Mutational analysis of a minibinder designed against PemK

The starting design is a 75-residue minibinder that rests mainly through its second and third helices on its target, the growth inhibitor PemK from Halobacteria. All structures and binding outcomes described here are computed, and none comes from an experiment.

Target sequence: MTYQHGHVVSIPDPHGRRSSRPAVIISDRDCPDHGSLYTVAAVTGSKRYGQTRYAVEIAKDEPETGELLKRSYVEPWATEQIAHDDVRDGHARLGQATMKRLAKSFAEMILR

Starting design: MFKIKLTPKSKKLAEKFYKKDPEAYEKVVKTLYEELEEFKKFMKKSSSEKQKENKLSVIFNFAFQYLASEYLEKR

The binder's third helix sets Phe62 among target His5, Ile26, Met99, Leu102, Ala103 and Phe106, and Val58 against target Ile26, Ser27, Cys31 and Thr39. Polar contacts flank this core: binder Asn54 and Lys55 form hydrogen bonds on one side, and binder Glu70 and Glu73 pair with target Lys100 on the other. The second helix covers target Met109, Ile110 and Leu111, while binder Thr7 and Pro8 touch target Asp30.

With the first mutations, T31E and E35K, predicted binding improves. Binder Glu31 only grazes target Leu111, which the threonine lay against, but Lys35 reaches it while keeping the glutamate's contact with target Ile110. Lysine's longer hydrocarbon stem may suit this nonpolar patch, although neither mutation is tested alone. Both are carried forward.

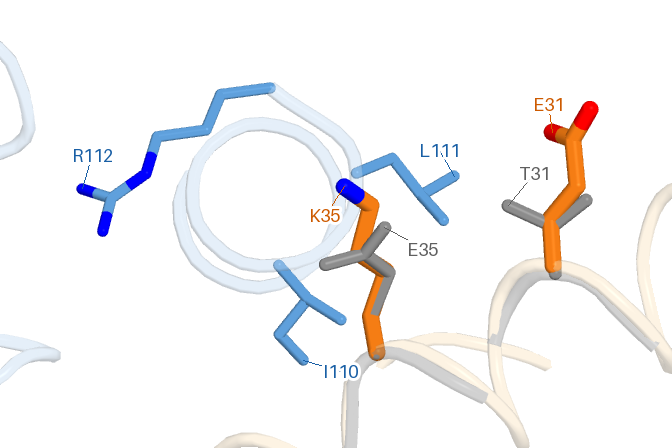
T31E and E35K near target Ile110, Leu111 and Arg112, with old side chains in gray, new ones in orange and target residues in blue. These views use one predicted model apiece and draw its polar contacts as dashes; only those that persist from model to model count as bonds in the text.

P8T with L32E is a large predicted loss for binding. Binder Thr8 adds hydrogen bonds to target Asp30, but Glu32 hardly reaches target Ile110 and Leu111, against which the leucine nestled, and binder Lys35 loses Leu111. The likely cost is a carboxylate placed beside hydrophobic side chains that cannot replace its surrounding water.

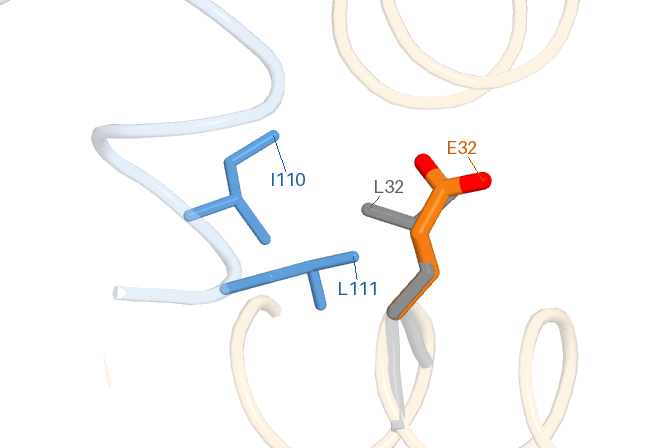
L32E beside target Ile110 and Leu111.

In the T7N, L36I mutant, predicted binding is diminished. Binder Asn7 still touches target Asp30, and Ile36 still meets target Ile110. Elsewhere some packing is gained, while binder Asn54 loses its hydrogen bond to the backbone of target Pro32. These shifts do not clearly explain the decline.

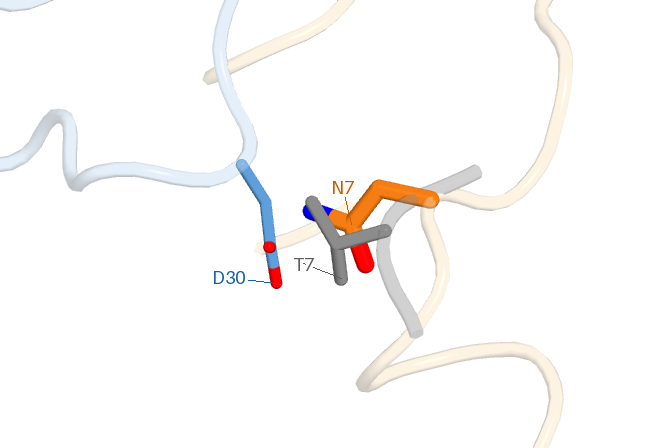
T7N beside target Asp30.

A design carrying N54W and F62S is predicted to fall far short of the best design so far. It cannot be placed reliably on the target, so its contacts are unknown. Serine would leave the largely nonpolar site of binder Phe62 unfilled, and tryptophan may disrupt the hydrogen bonds from binder Asn54 to target Pro32 and Gln81. Either could be responsible.

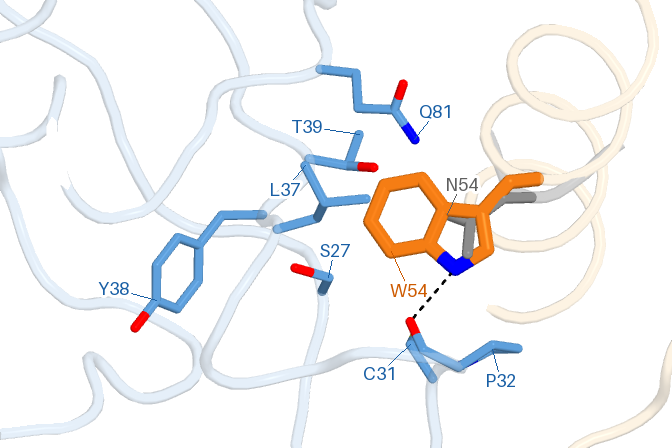
N54W with target Ser27, Cys31, Pro32, Leu37, Tyr38, Thr39 and Gln81.

Set against the best design so far, the K55Q, E73K variant is indistinguishable in predicted binding. Binder Gln55 keeps the lysine's hydrogen bond to the backbone of target Thr79. Binder Lys73 replaces a salt bridge to target Lys100 with a pairing of like charges, which suggests that this outlying bridge contributes little. Neutral designs, like poorer ones, are not carried forward.

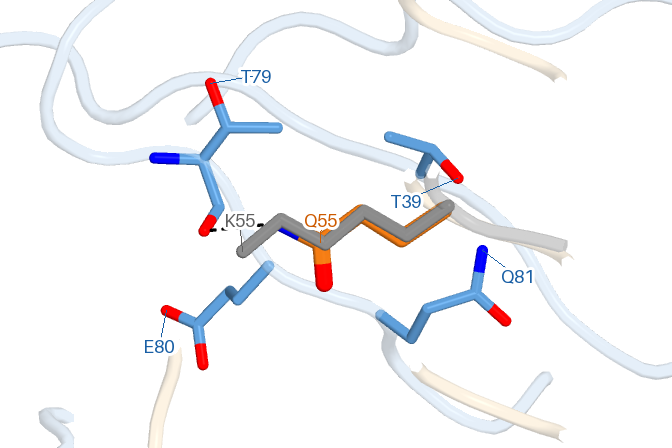
K55Q with target Thr39, Thr79, Glu80 and Gln81.

If I59L and F62L are made, predicted binding stays put. Binder Leu59 meets target Phe106 as the isoleucine did. Binder Leu62 retains target Ile26, Ala103 and Phe106 but gives up His5, Met99 and Leu102. A smaller hydrophobic side chain thus appears able to stand in for the ring.

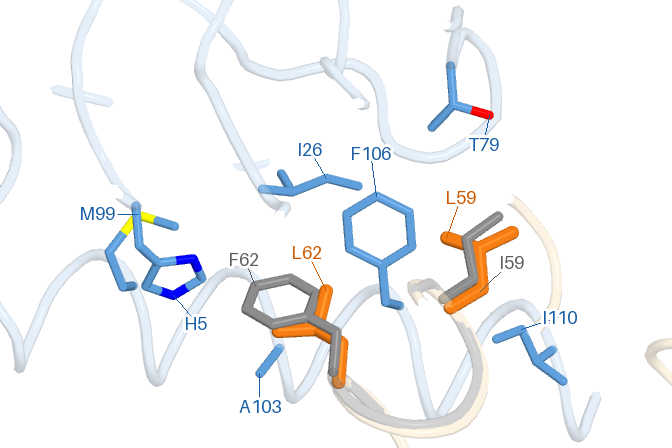
I59L and F62L among target His5, Ile26, Thr79, Met99, Ala103, Phe106 and Ile110.

As for N54Y with K55N, computed binding is unaffected. Binder Tyr54 keeps the hydrogen bond to the backbone of target Pro32 and now leans on Gln81 without bonding to it. Binder Asn55 bonds to target Thr39 instead of Thr79, and binder Lys44 gains a salt bridge to target Glu80. This polar edge seems to accept several arrangements.

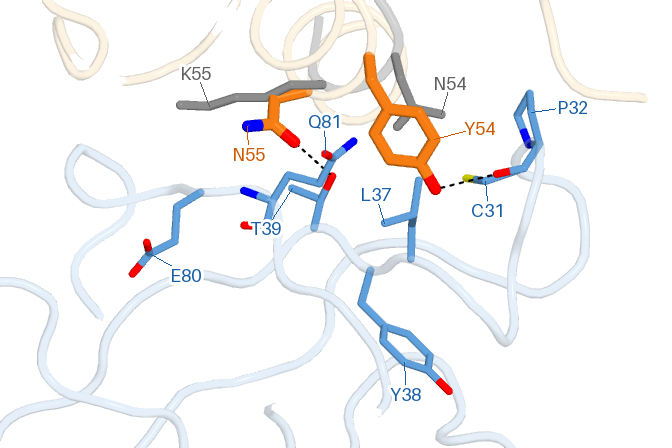
N54Y and K55N with target Cys31, Pro32, Leu37, Tyr38, Thr39, Glu80 and Gln81.

F39V with E70W is predicted to be neutral for binding. Binder Phe39 touched target Ile110 and Glu70 paired with target Lys100, whereas neither replacement makes a lasting contact. Neither original interaction appears essential.

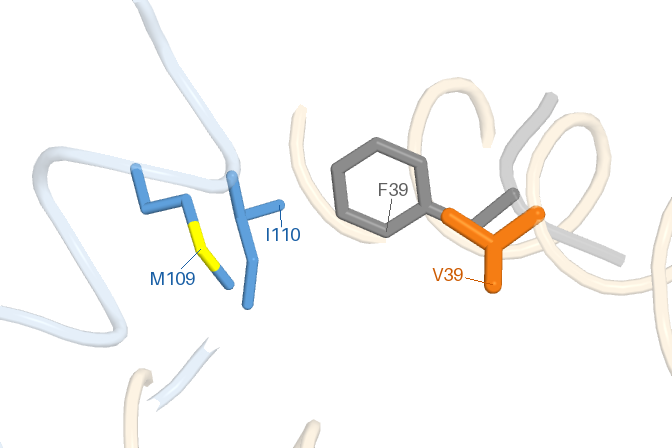
F39V with target Met109 and Ile110.

In the F39W, F62V mutant, modelled binding is preserved. Binder Trp39 reaches target Met109 as well as Ile110, while Val62 keeps only target Ala103 and Phe106, and binder Asn54 loses its hydrogen bonds. The central site seems to tolerate even a small nonpolar residue, though the tryptophan may be compensating.

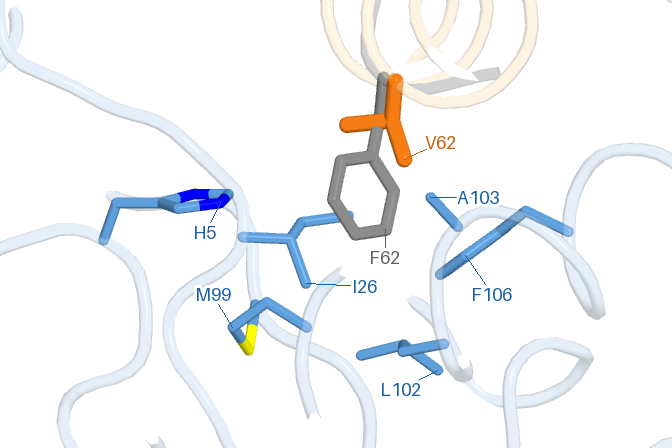
F62V among target His5, Ile26, Met99, Leu102, Ala103 and Phe106.

With Q51S and V58E, the binder is predicted to underperform the best design so far by a wide margin. Binder residue 51 only brushes target Gln81 in either form. Binder Glu58 loses the valine's contacts with target Ile26 and Ser27, binder Asn54 loses its hydrogen bonds, and Ile59 leaves target Phe106. A charge in the valine's snug site probably unsettles this whole stretch of helix.

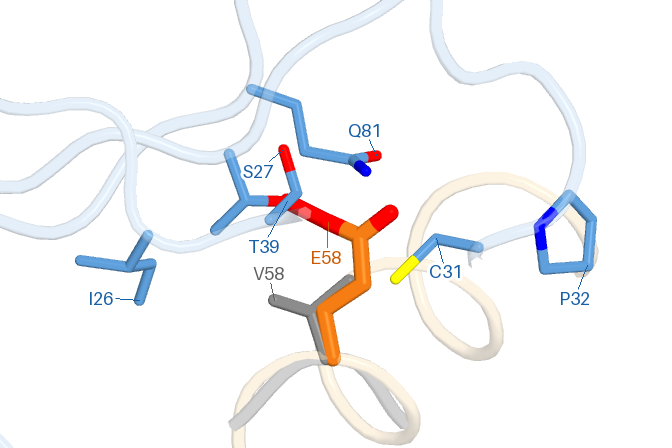
V58E among target Ile26, Ser27, Cys31, Pro32, Thr39 and Gln81.

The K5F, E73Q variant cannot be told apart from the best design so far in predicted binding. Binder Phe5 rests on target Pro32, which the lysine scarcely reached, while Gln73 gives up the salt bridge to target Lys100. The two effects may be small, or they may cancel.

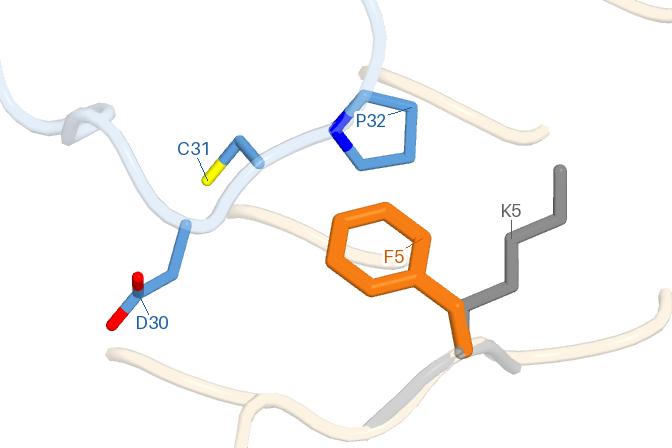
K5F beside target Asp30, Cys31 and Pro32.

If E31F and L32F are introduced, predicted binding goes down sharply. Binder Phe31 gains firmer contact with target Leu111, and Phe32 keeps the leucine's partners, target Ile110 and Leu111. However, binder Lys35 loses Leu111 and Glu73 loses its bridge to target Lys100. Two bulky rings may shift the binder's seating, but the contacts hardly account for so large a drop.

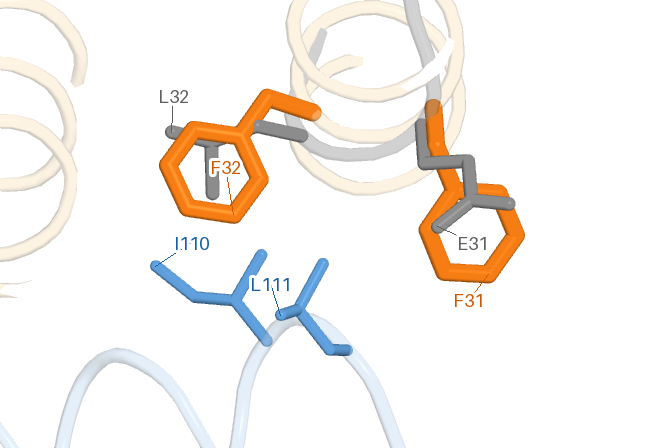
E31F and L32F beside target Ile110 and Leu111.

In the case of E31D with Y66R, predicted binding is essentially unchanged. Binder residue 31 stays at the fringe of target Leu111. Binder Arg66 lies along target Lys100, Ala103 and Lys104 as the tyrosine did, despite the like charge, and binder Glu70 switches its salt bridge from Lys100 to Lys104. Arginine's long stem plausibly substitutes for the ring.

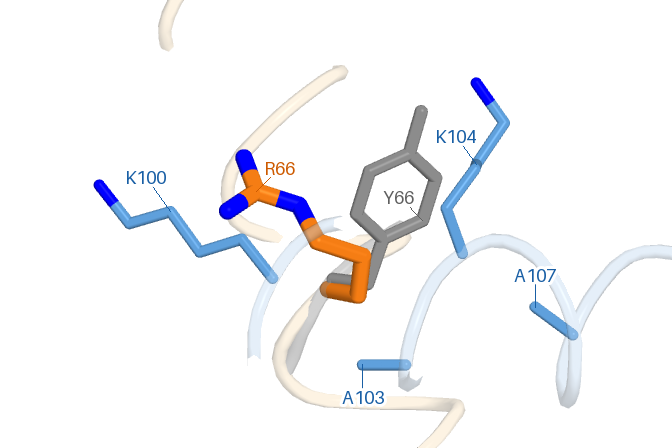
Y66R with target Lys100, Ala103, Lys104 and Ala107.

Q51N with L67I is neither a gain nor a loss for predicted binding. Binder Ile67 keeps target Ala107 but lets go of Leu111. Binder Asn51 bonds through its backbone to target Gln81, previously only brushed, and binder Lys44 pairs with target Glu80, perhaps offsetting the lost packing.

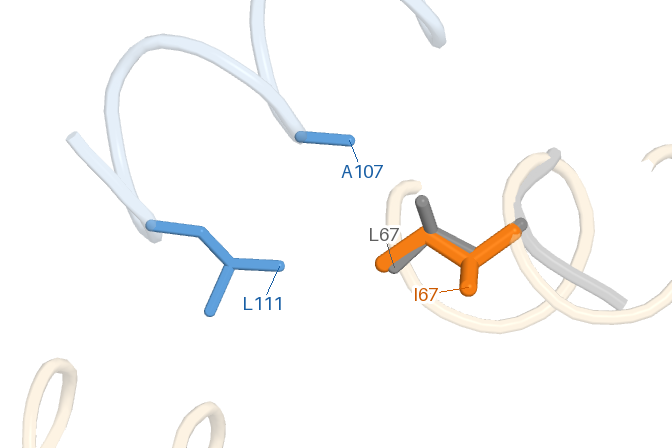
L67I with target Ala107 and Leu111.

In the F39R, I59E mutant, predicted binding is enhanced. Binder Arg39 and Glu59 keep their predecessors' contacts with target Ile110 and Phe106, respectively, and each adds a hydrogen bond to target Thr79. Binder Lys55 gains a further bond to Thr79, Gln51 a backbone bond to target Gln81, and Lys50 a salt bridge to target Asp33. Side chains with nonpolar stems and polar tips appear to suit this border between a hydrophobic helix face and a polar strand. Both mutations are carried forward, joining T31E and E35K.

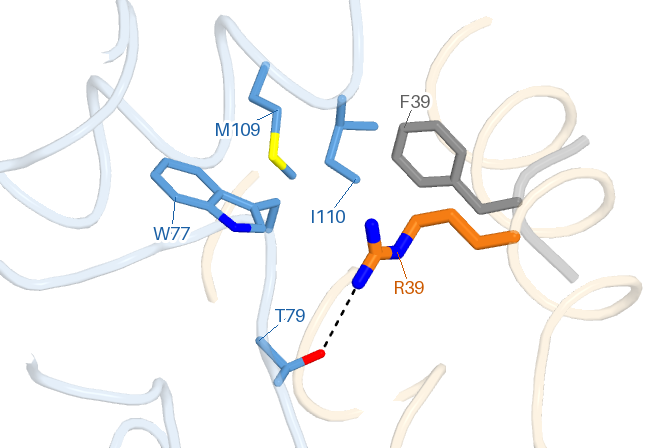
F39R with target Trp77, Thr79, Met109 and Ile110.

With Y18K and K45P added, the binder is predicted to perform like the new best design so far. Neither position has a persistent target contact before or after. Binder Lys50 loses its bridge to target Asp33, which suggests that this pairing is dispensable.

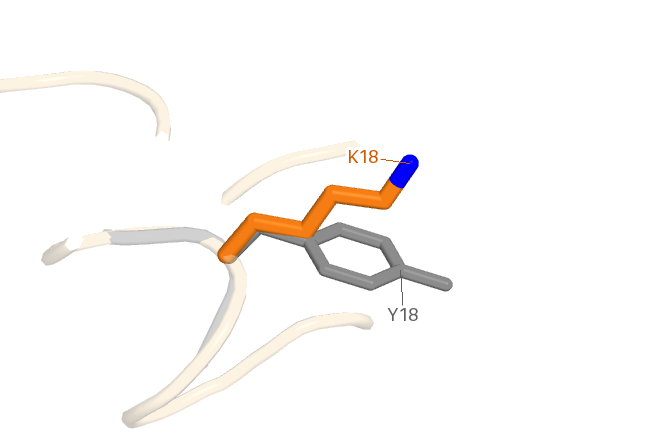
Y18K, with no target residue near enough to be drawn.

Compared with the best design so far, the K55Q, E59L variant has equivalent predicted binding. Binder Gln55 keeps a hydrogen bond to target Thr79, though not to its backbone. Binder Leu59 trades the glutamate's hydrogen bond for packing against target Thr39 and Thr79, retaining Phe106, while binder Arg39 leaves target Ile110 and bonds to the backbone of Trp77. Glu59 therefore seems replaceable, which hints at a role for Arg39 in the earlier gain without isolating it.

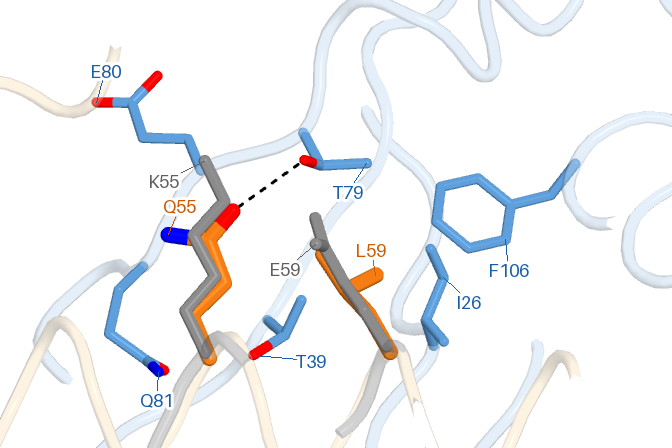
K55Q and E59L with target Ile26, Thr39, Thr79, Glu80, Gln81 and Phe106.

If E37T and K55Q are made, computed binding holds level. Binder residue 37 has no stable target contact in either form. Binder Gln55 again bonds to target Thr79 and touches Glu80 without the lysine's backbone bond, so a positive charge seems unnecessary here.

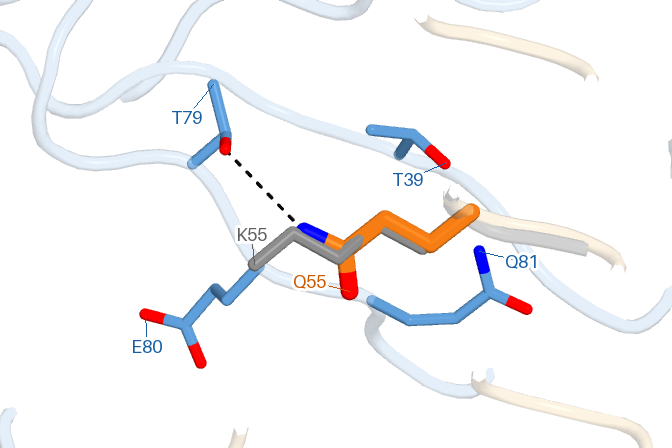
K55Q beside target Thr39, Thr79, Glu80 and Gln81.

The best design overall carries T31E, E35K, F39R and I59E. It is predicted to bind far better than the starting design, and its confidently modelled interface also includes a hydrogen bond from binder Lys35 to the backbone of target Arg112.

Final design: MFKIKLTPKSKKLAEKFYKKDPEAYEKVVKELYEKLEERKKFMKKSSSEKQKENKLSVEFNFAFQYLASEYLEKR

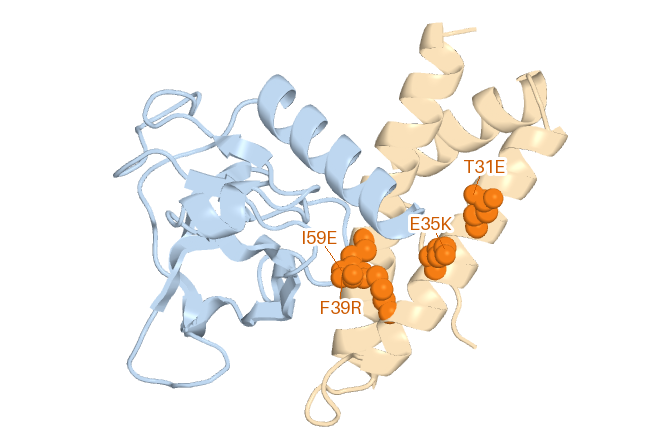
The final complex, with the target in pale blue, the binder in pale orange and side chains that differ from the start as orange spheres.

For PemK, the predictions favor a binder with a nonpolar core and polar groups along its border. The core rests on a compact hydrophobic residue at binder position 58, against target Ile26 and Cys31, a hydrophobic residue at 62, against target Ala103 and Phe106, and leucine at 32, by target Leu111. Position 62 accepts phenylalanine, leucine or valine in the combinations tried. At the border, the predictions favor long side chains with polar tips: binder Lys35, accompanied by Glu31, over target Ile110 and Leu111, and binder Arg39 near target Thr79, with glutamate or leucine at 59. Binder position 55 accepts several hydrogen-bonding residues, and either salt bridge to target Lys100 appears expendable. The changes to avoid, each seen only alongside a second mutation, are glutamate at binder position 32 or 58, paired phenylalanines at 31 and 32, serine at 62 with tryptophan at 54 and, less severely, T7N with L36I.